Biochemist: The target is an acyl-CoA thioesterase from Myxococcia, possibly just one domain of it: MSPVLPDRSLFKVKVDMEVRWGDMDALGHVNNARYLTFFETARIAYFGSLGPDKRISVEGATPVLARVTCDYLRPVEYPATLQVGVRVTRVGSTSFEFEHLVLDKATGEPCAFGTAVLVAFDLRTRAKAPLPESIRARIREVDGL

The starting design is a 72-residue minibinder: MEYDFEDMKTEEALEAFEEFVEATLDKADAYIRLVENGGDPESKAAFERAEENYEDALERVMEEYERDKAQQ

A model of the two together, with the target as the first chain:
């Protein structure tokens, strides 16, 4: 049973990614860890540079991956181009949640869908921290939250 | 599949997660430089190395997560 997928038009940030022959597992399909890697690249693209040092983390807070899910909808084989869409669906005081929708660019078929919860974390104190305004502003700009 | 990294308790799993966070930051830095430099060969090679390291760290933390869960 496949999950109910969000409308692809909701995903305003999309990144094209080429499947490489080395992405294949022993069964000839893109392996699970590779999809989580695709998700991360798209999340990086969502935020771009957030400060003068051009890192996703900002002074005093670093978004860290706290929880991730991935549902396989159809296997992907080399060669292929995937379009990975990302959007934020929830923003809390210290956390926010992404959805990732992976489409085969040539056919439009959904290949994978996943969620990720990220938490702003002060690495010096090792405690949750409020989301930096730069992150909030970007989420508001892209997803209206 | 689902991973909830806040549930990890063993020293090995927590160490794997810290390495994964660092690999995440390194990948992000390499990607941003790749885009800024127009995809030049040096930046592309650096991104590929950072991405391989990220994936290795991710797989390690996933393995340690499963081991941690089995010990609980």
């Amino acid at each position: 049973m496949s999950p109910v997928l969000p409308d692809r038009s909701l995903f305003k940030v999309k990144v094209d990614m080429e499947v490489r022959w080395g992405d294949m597992d022993a069964l000839g399909h893109v392996n699970n860890a590779r999809y989580l890697t695709f998700f991360e690249t798209a999340r990086i693209a969502y935020f771009g540079s957030l400060g003068p040092d051009k890192r996703i983390s900002v002074e005093g807070a670093t978004p860290v991956l706290a929880r991730v899910t991935c549902d396989y909808l159809r296997p992907v084989e080399y060669p292929a181009t995937l379009q990975v869409g990302v959007r934020v669906t929830r923003v809390g005081s210290t956390s926010f949640e992404f959805e990732h929708l992976v489409l085969d660019k040539a056919t439009g078929e959904p290949c994978a869908f996943g969620t990720a919860v990220l938490v702003a974390f002060d690495l010096r104190t090792r405690a949750k921290a409020p989301l930096p305004e730069s992150i909030r502003a970007r989420i508001r700009e892209v997803d209206g939250l | 599949m689902e991973y909830d990294f806040e549930d990890m308790k063993t020293e090995e799993a927590l160490e794997a997660f810290e390495e994964f966070v660092e690999a995440t930051l390194d990948k992000a830095d390499a990607y941003i430089r790749l885009v800024e430099n127009g995809g030049d060969p040096e930046s592309k090679a650096a991104f590929e190395r950072a991405e391989e390291n990220y994936e290795d760290a991710l797989e390690r933390v996933m393995e340690e997560y499963e081991r941690d869960k089995a010990q609980q």

Where does it sit?

Structural biologist: Along the target strand running from T62 to Y72, and against nearby helices and loops. All structures and binding outcomes here are computed, not measured.

Biochemist: The first candidate swaps the binder's K to Q at position 27 and Y to W at position 54. Improvement or regression?

Structural biologist: A predicted regression. In the first helix, Q27 loses the lysine's hydrogen bonds to target T37 and T41. In the second, W54 adds contact with target L36. The lost bonds may outweigh that gain.

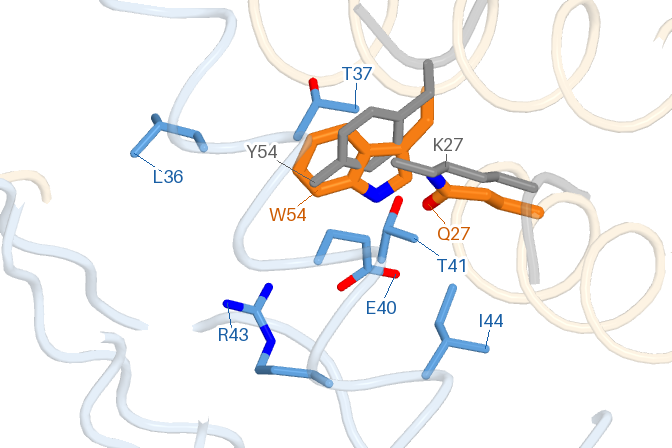
K to Q at position 27 and Y to W at position 54, old side chains gray and new orange, with target residues including T37 and E40 blue. Only one of the repeated predictions is pictured each time, with dashes for its possible hydrogen bonds; some don't hold up in repeat predictions, and the text doesn't count them.

Biochemist: Should I expect Y to F at position 54 and M to L at position 62 to boost binding?

Structural biologist: No, expect no real change. F54 still rests against target T37 and E40, so the hydroxyl seems dispensable here, and L62 only grazes the target.

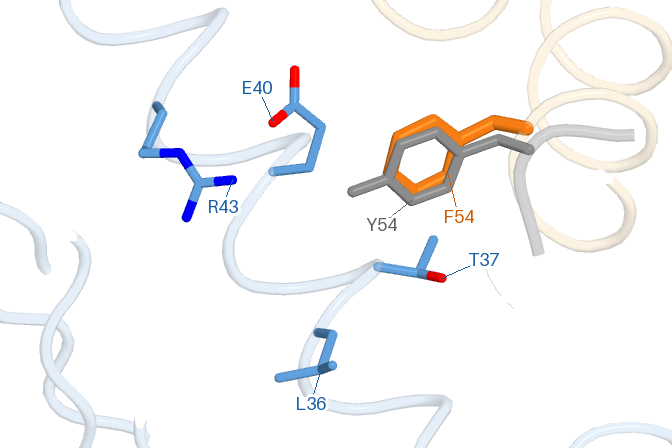
Y to F at position 54, near target T37 and E40.

Biochemist: Would V to I at position 35 outcompete the baseline, our best design so far?

Structural biologist: Plausibly not; they are predicted to be evenly matched. Neither side chain makes lasting contact with the target.

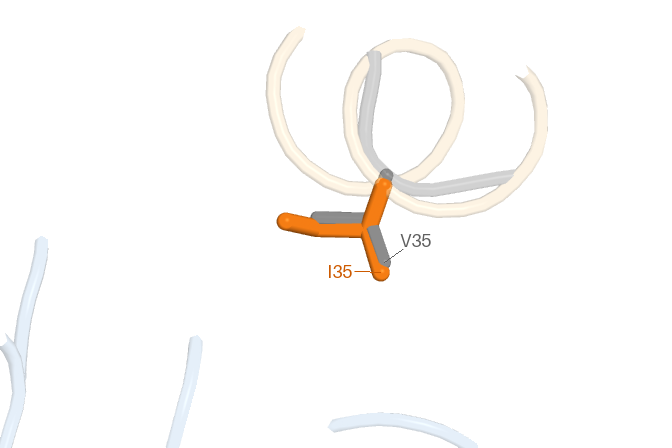
V to I at position 35, with no target residue close enough to draw.

Biochemist: Say what Y to E at position 3 does to the interaction.

Structural biologist: It is predicted to loosen it greatly. Binder Y3 pairs backbone to backbone with target V68, whereas the candidate cannot be placed reliably. Glutamate may support that strand pairing poorly.

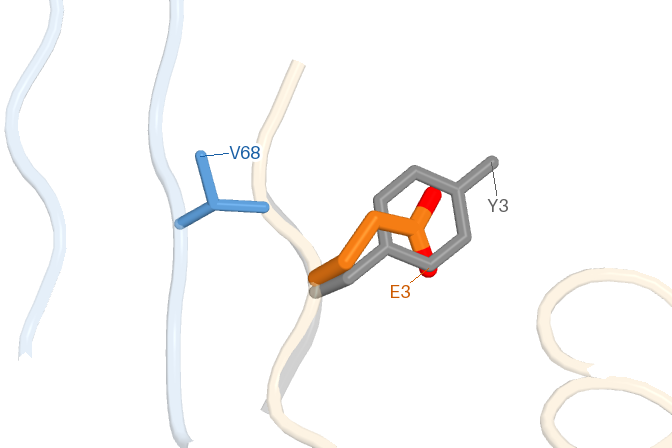
Y to E at position 3, near target V68.

Biochemist: How do L to N at position 25 and I to E at position 32 alter recognition?

Structural biologist: Predicted recognition worsens. N25 trades leucine's packing against target T62 for a hydrogen bond and touches L123, while E32 contacts target R55 instead of K54. Losing two hydrophobic side chains may cost more than the bond repays.

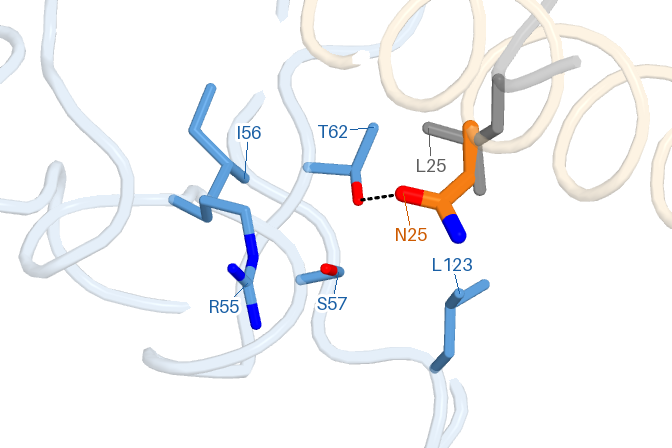
L to N at position 25, near target T62 and L123.

Biochemist: Is Y to Q at position 3 with D to Y at position 4 an improvement or a regression?

Structural biologist: A computed regression. Q3 keeps the backbone bond to target V68, and Y4 lies against target R67 as aspartate does, so the contacts offer no clear explanation.

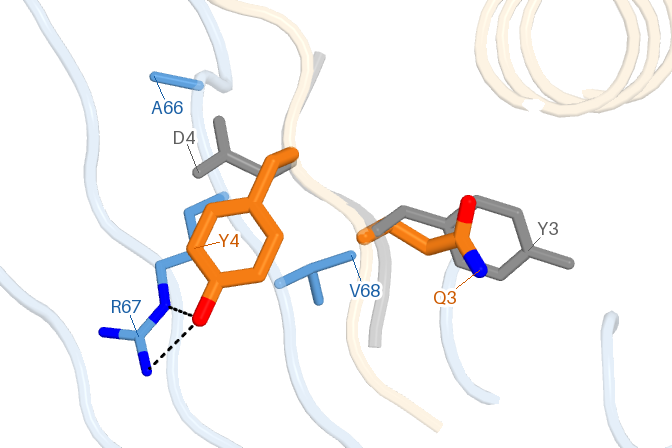
Y to Q at position 3 and D to Y at position 4, near target R67 and V68.

Biochemist: Should I expect a boost from L to K at position 14, V to I at position 21 and K to R at position 27?

Structural biologist: Yes, a boost is predicted, and all three enter the baseline. Position 14 stays off the target. I21 still meets target V64, perhaps filling the space better. R27 keeps the hydrogen bond to target T41 but approaches the like-charged R34. No single swap can take the credit.

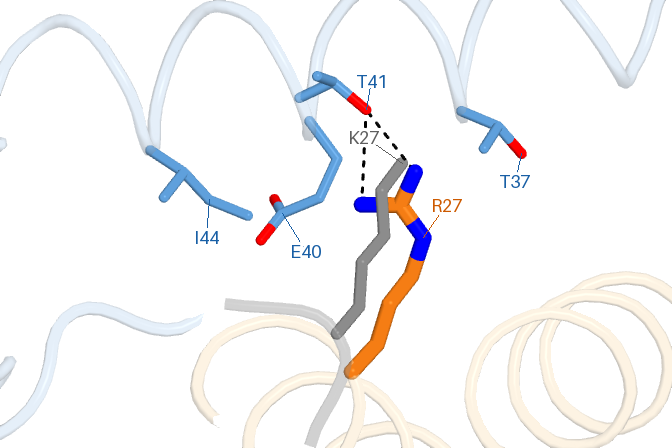
K to R at position 27, near target E40 and T41.

Biochemist: Would T to S at position 10, L to H at position 25 and M to E at position 62 outcompete this new baseline?

Structural biologist: No, that candidate is predicted to lose heavily. S10 is off the interface, H25 gains a hydrogen bond to target T62, and E62 gives up packing against target A33. Binder F20 also leaves target L65. Again, a polar residue may be a poor substitute for L25.

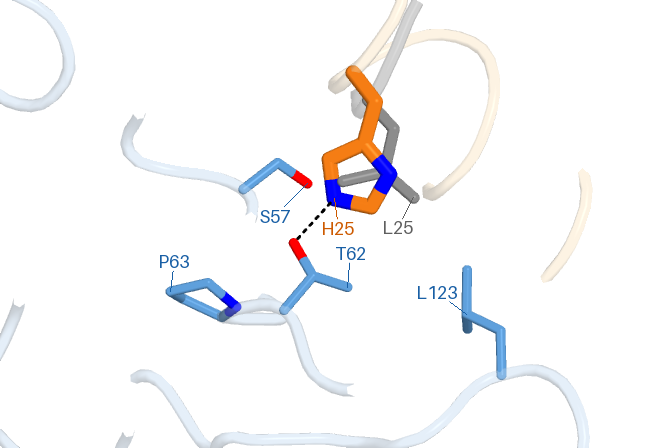
L to H at position 25, near target T62 and L123.

Biochemist: Say what E to V at position 6, A to F at position 28 and E to Y at position 55 do.

Structural biologist: They loosen the modelled interaction sharply. V6 and Y55 forfeit salt bridges to target K128 and R34, respectively. F28 reaches beyond target I44 to R55 and I56, and the binder shifts. Both rings add contacts, but lost charge pairs or crowding may matter more.

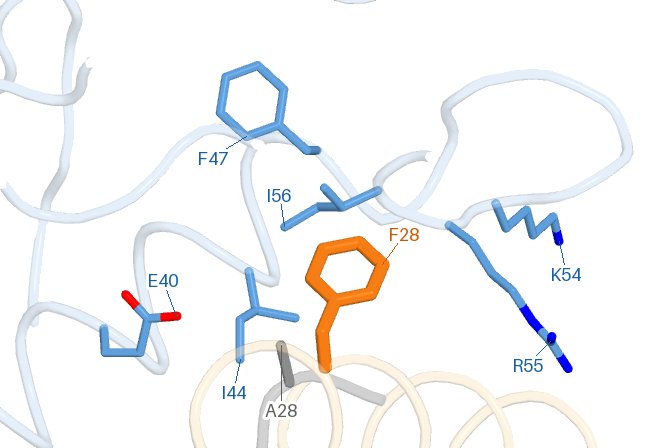
A to F at position 28, near target I44, R55 and I56.

Biochemist: How do F to K at position 5, E to V at position 6 and Y to L at position 31 alter recognition?

Structural biologist: Predicted recognition worsens greatly, and no trustworthy placement emerges. In the baseline, F5 and E6 cover target A66, E6 pairs with target K128, and Y31 lies on target T41 and I44. Disturbing any of these could be responsible.

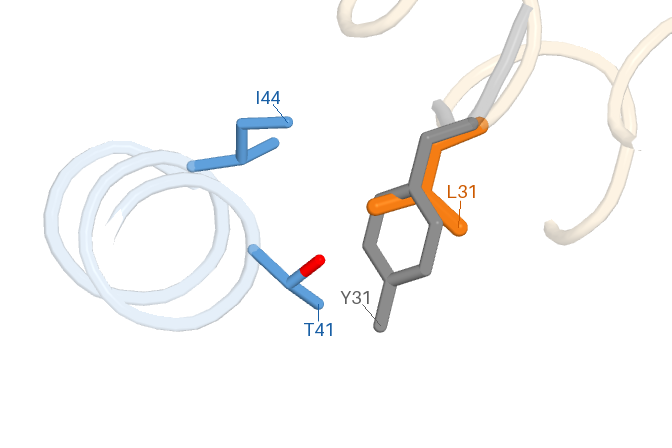
Y to L at position 31, laid onto the earlier design's pose, near target T41 and I44.

Biochemist: Take F to D at position 17, E to L at position 18 and E to Q at position 55. Improvement or regression?

Structural biologist: A large predicted regression, with the binder's position uncertain. The swaps remove the charges that pair with target R126 and R34, and put a carboxylate where F17 brushes the target's hydrophobic V64 and L65. Their effects cannot be separated.

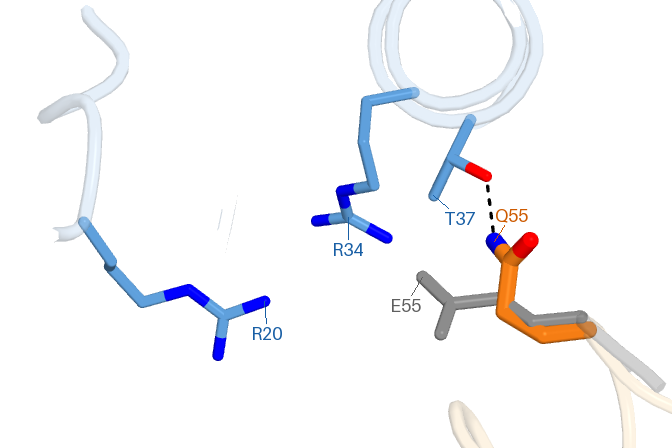
E to Q at position 55, near target R20, R34 and T37.

Biochemist: Should I expect V to I at position 35 with E to Q at position 51 to boost binding?

Structural biologist: Yes, expect a boost; both join the baseline. I35 stays off the target, while Q51 exchanges a salt bridge with target R34 for packing against R20. The isoleucine alone is neutral in the starting design, which points to Q51, though the background differs.

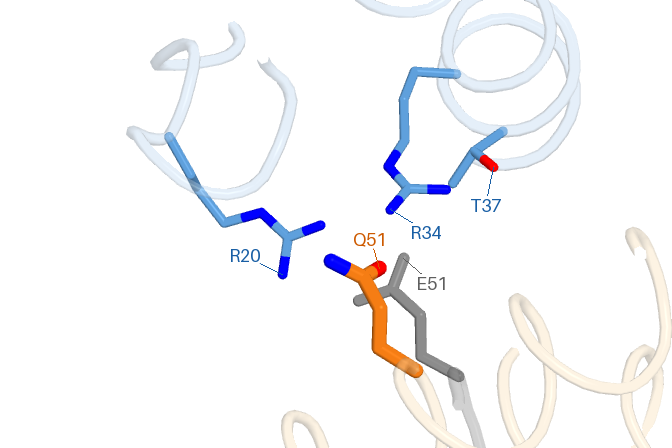
E to Q at position 51, near target R20 and R34.

Biochemist: Would D to Y at position 4, D to W at position 26 and A to D at position 28 outcompete that baseline?

Structural biologist: No, they are expected to lose. Y4 leans on target R67, W26 finds no steady partner, and D28 meets target T62 instead of I44. The binder moves, breaking its salt bridges from E2 to target R67 and from E18 to target R126, which may explain the decline.

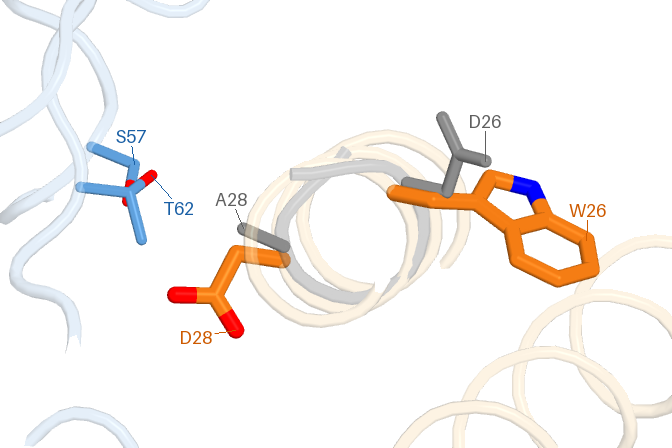
A to D at position 28 and D to W at position 26, with target S57 and T62 and the old binder laid onto the new pose.

Biochemist: Say what D to E at position 29 does to the interaction.

Structural biologist: It tightens the predicted interaction and is carried forward. D29 rests against target R55; the longer E29 instead touches target L123 and forms a salt bridge with R126. The binder resettles: E18 gives up its own bridge to R126, while D4 gains one to target R67. The benefit may come from this whole rearrangement.

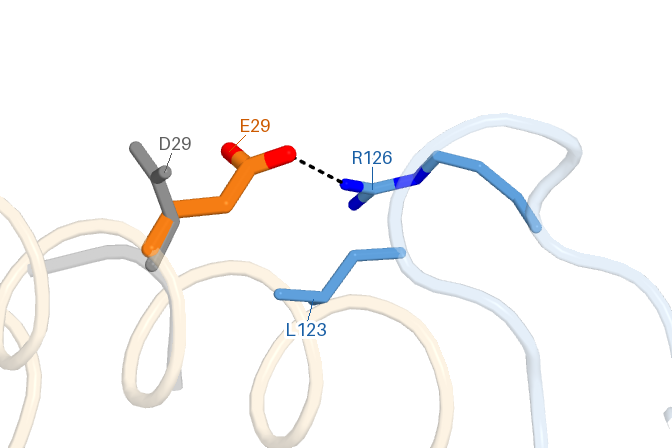
D to E at position 29, near target L123 and R126, with the old binder laid onto the new pose.

Biochemist: How does M to I at position 1 alter recognition?

Structural biologist: Computed recognition worsens. I1 keeps the backbone bond to target C70 and contact with Y72, but loses methionine's packing against target L36 and C70. A shorter, branched side chain probably cannot span that patch.

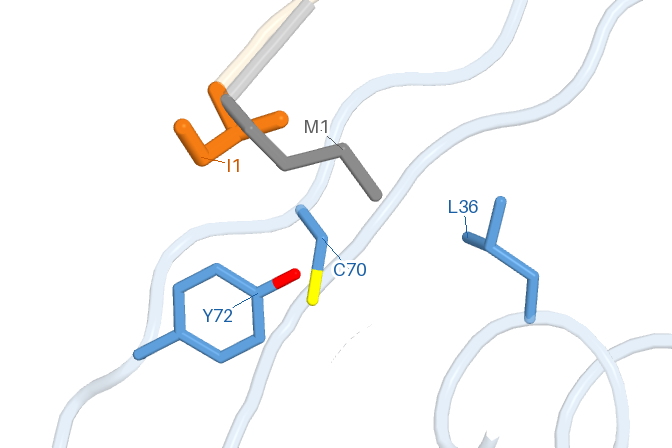
M to I at position 1, near target L36, C70 and Y72.

Biochemist: Is F to V at position 20 with I to Q at position 21 an improvement or a regression?

Structural biologist: A predicted regression. V20 falls short of target V64 and L65, which phenylalanine covers. Q21 still meets target V64 and F121, but an amide probably suits those hydrophobic neighbours less well.

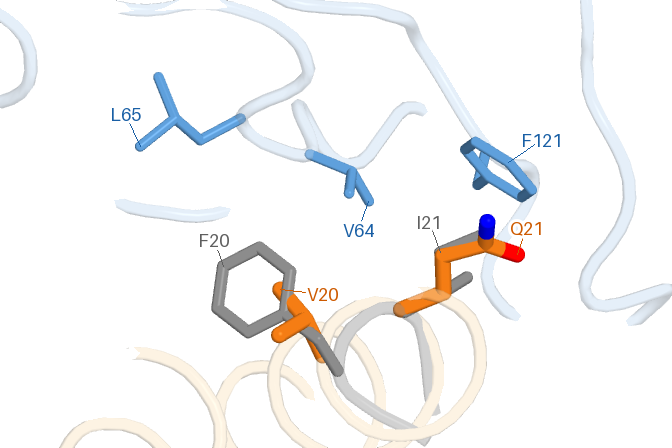
F to V at position 20 and I to Q at position 21, near target V64, L65 and F121.

Biochemist: Should I expect F to Y at position 5 to boost binding?

Structural biologist: No, expect a steep decline. Y5 keeps both the backbone bond and the packing with target A66, although binder Y31 loses a hydrogen bond to target R55. The contacts hardly explain so large a drop; perhaps the added hydroxyl is poorly accommodated.

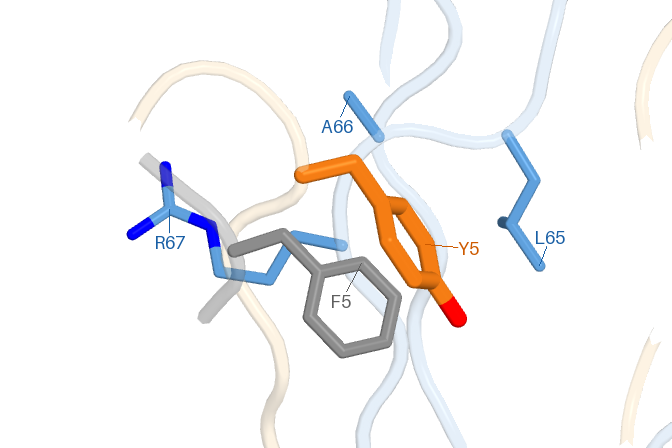
F to Y at position 5, near target L65, A66 and R67.

Biochemist: Would M to V at position 1 with Y to K at position 3 outcompete the baseline?

Structural biologist: No, it is predicted to lose by a wide margin. Both backbone bonds survive, but packing against target L36, V68, C70 and Y72 disappears. Strand pairing alone seems insufficient.

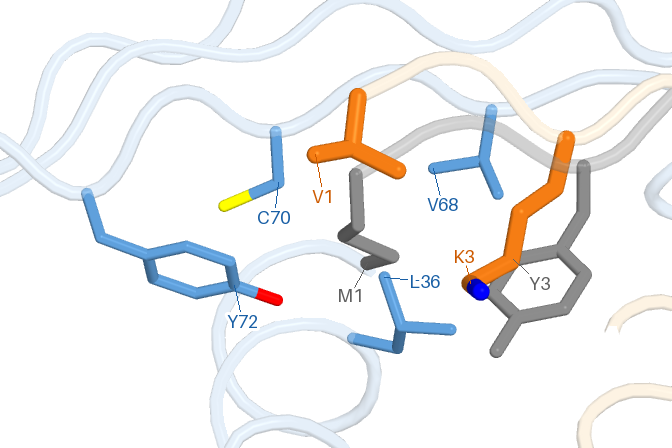
M to V at position 1 and Y to K at position 3, near target L36, V68, C70 and Y72.

Biochemist: Say what M to F at position 1 and T to Y at position 24 do.

Structural biologist: They greatly loosen the modelled interaction. F1 adds contacts with target N32 and Y35, and Y24 keeps target V64 while adding hydrogen bonds to E40 and P63. Yet binder I21, L25 and A28 lose target V64, T62 and L123, respectively. The extra bulk may prise the first helix away.

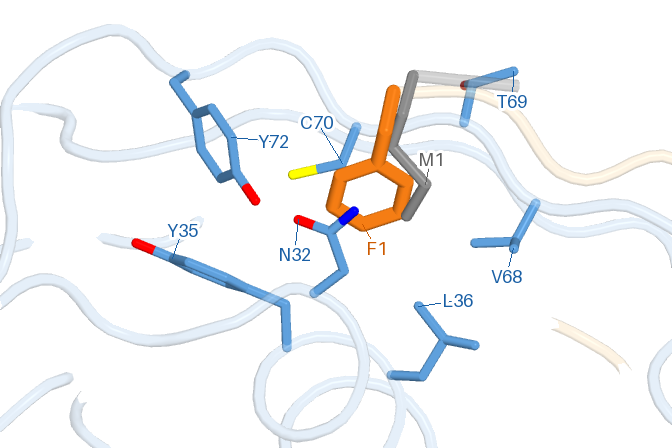
M to F at position 1, near target N32, Y35, L36 and Y72.

Biochemist: Which design is best overall?

Structural biologist: The one carrying K14, I21, R27, E29, I35 and Q51. It has a confidently modelled interface and is predicted to bind far better than the start: MEYDFEDMKTEEAKEAFEEFIEATLDRAEAYIRLIENGGDPESKAAFERAQENYEDALERVMEEYERDKAQQ

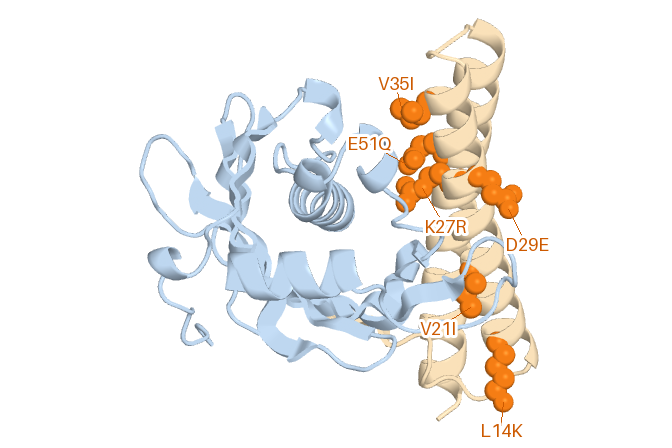
The final complex, target pale blue and binder pale orange, with side chains that differ from the start as orange spheres.

Biochemist: So what does this target want from a binder?

Structural biologist: The predictions favor a short strand and loop paired with target C70, V68 and A66, carrying flexible methionine at position 1, tyrosine at 3 and phenylalanine at 5. Acidic residues at 2, 4 and 6 complement target R67 and K128.

In the first helix, they favor hydrophobic F20, I21 and L25 over the target's V64, L65, F121 and L123, a small residue at 28, and glutamate at 29 reaching target R126. In the second, glutamine appears to suit 51, and 54 seems to accept tyrosine or phenylalanine.

They disfavor isoleucine at 1, glutamate at 3 and tyrosine at 5. Combined swaps also caution, less conclusively, against polar residues at 21 or 25, bulky rings at 24 or 28, and removing the acids at 6 or 55. Extra contacts do not reliably improve predicted binding when they displace existing ones.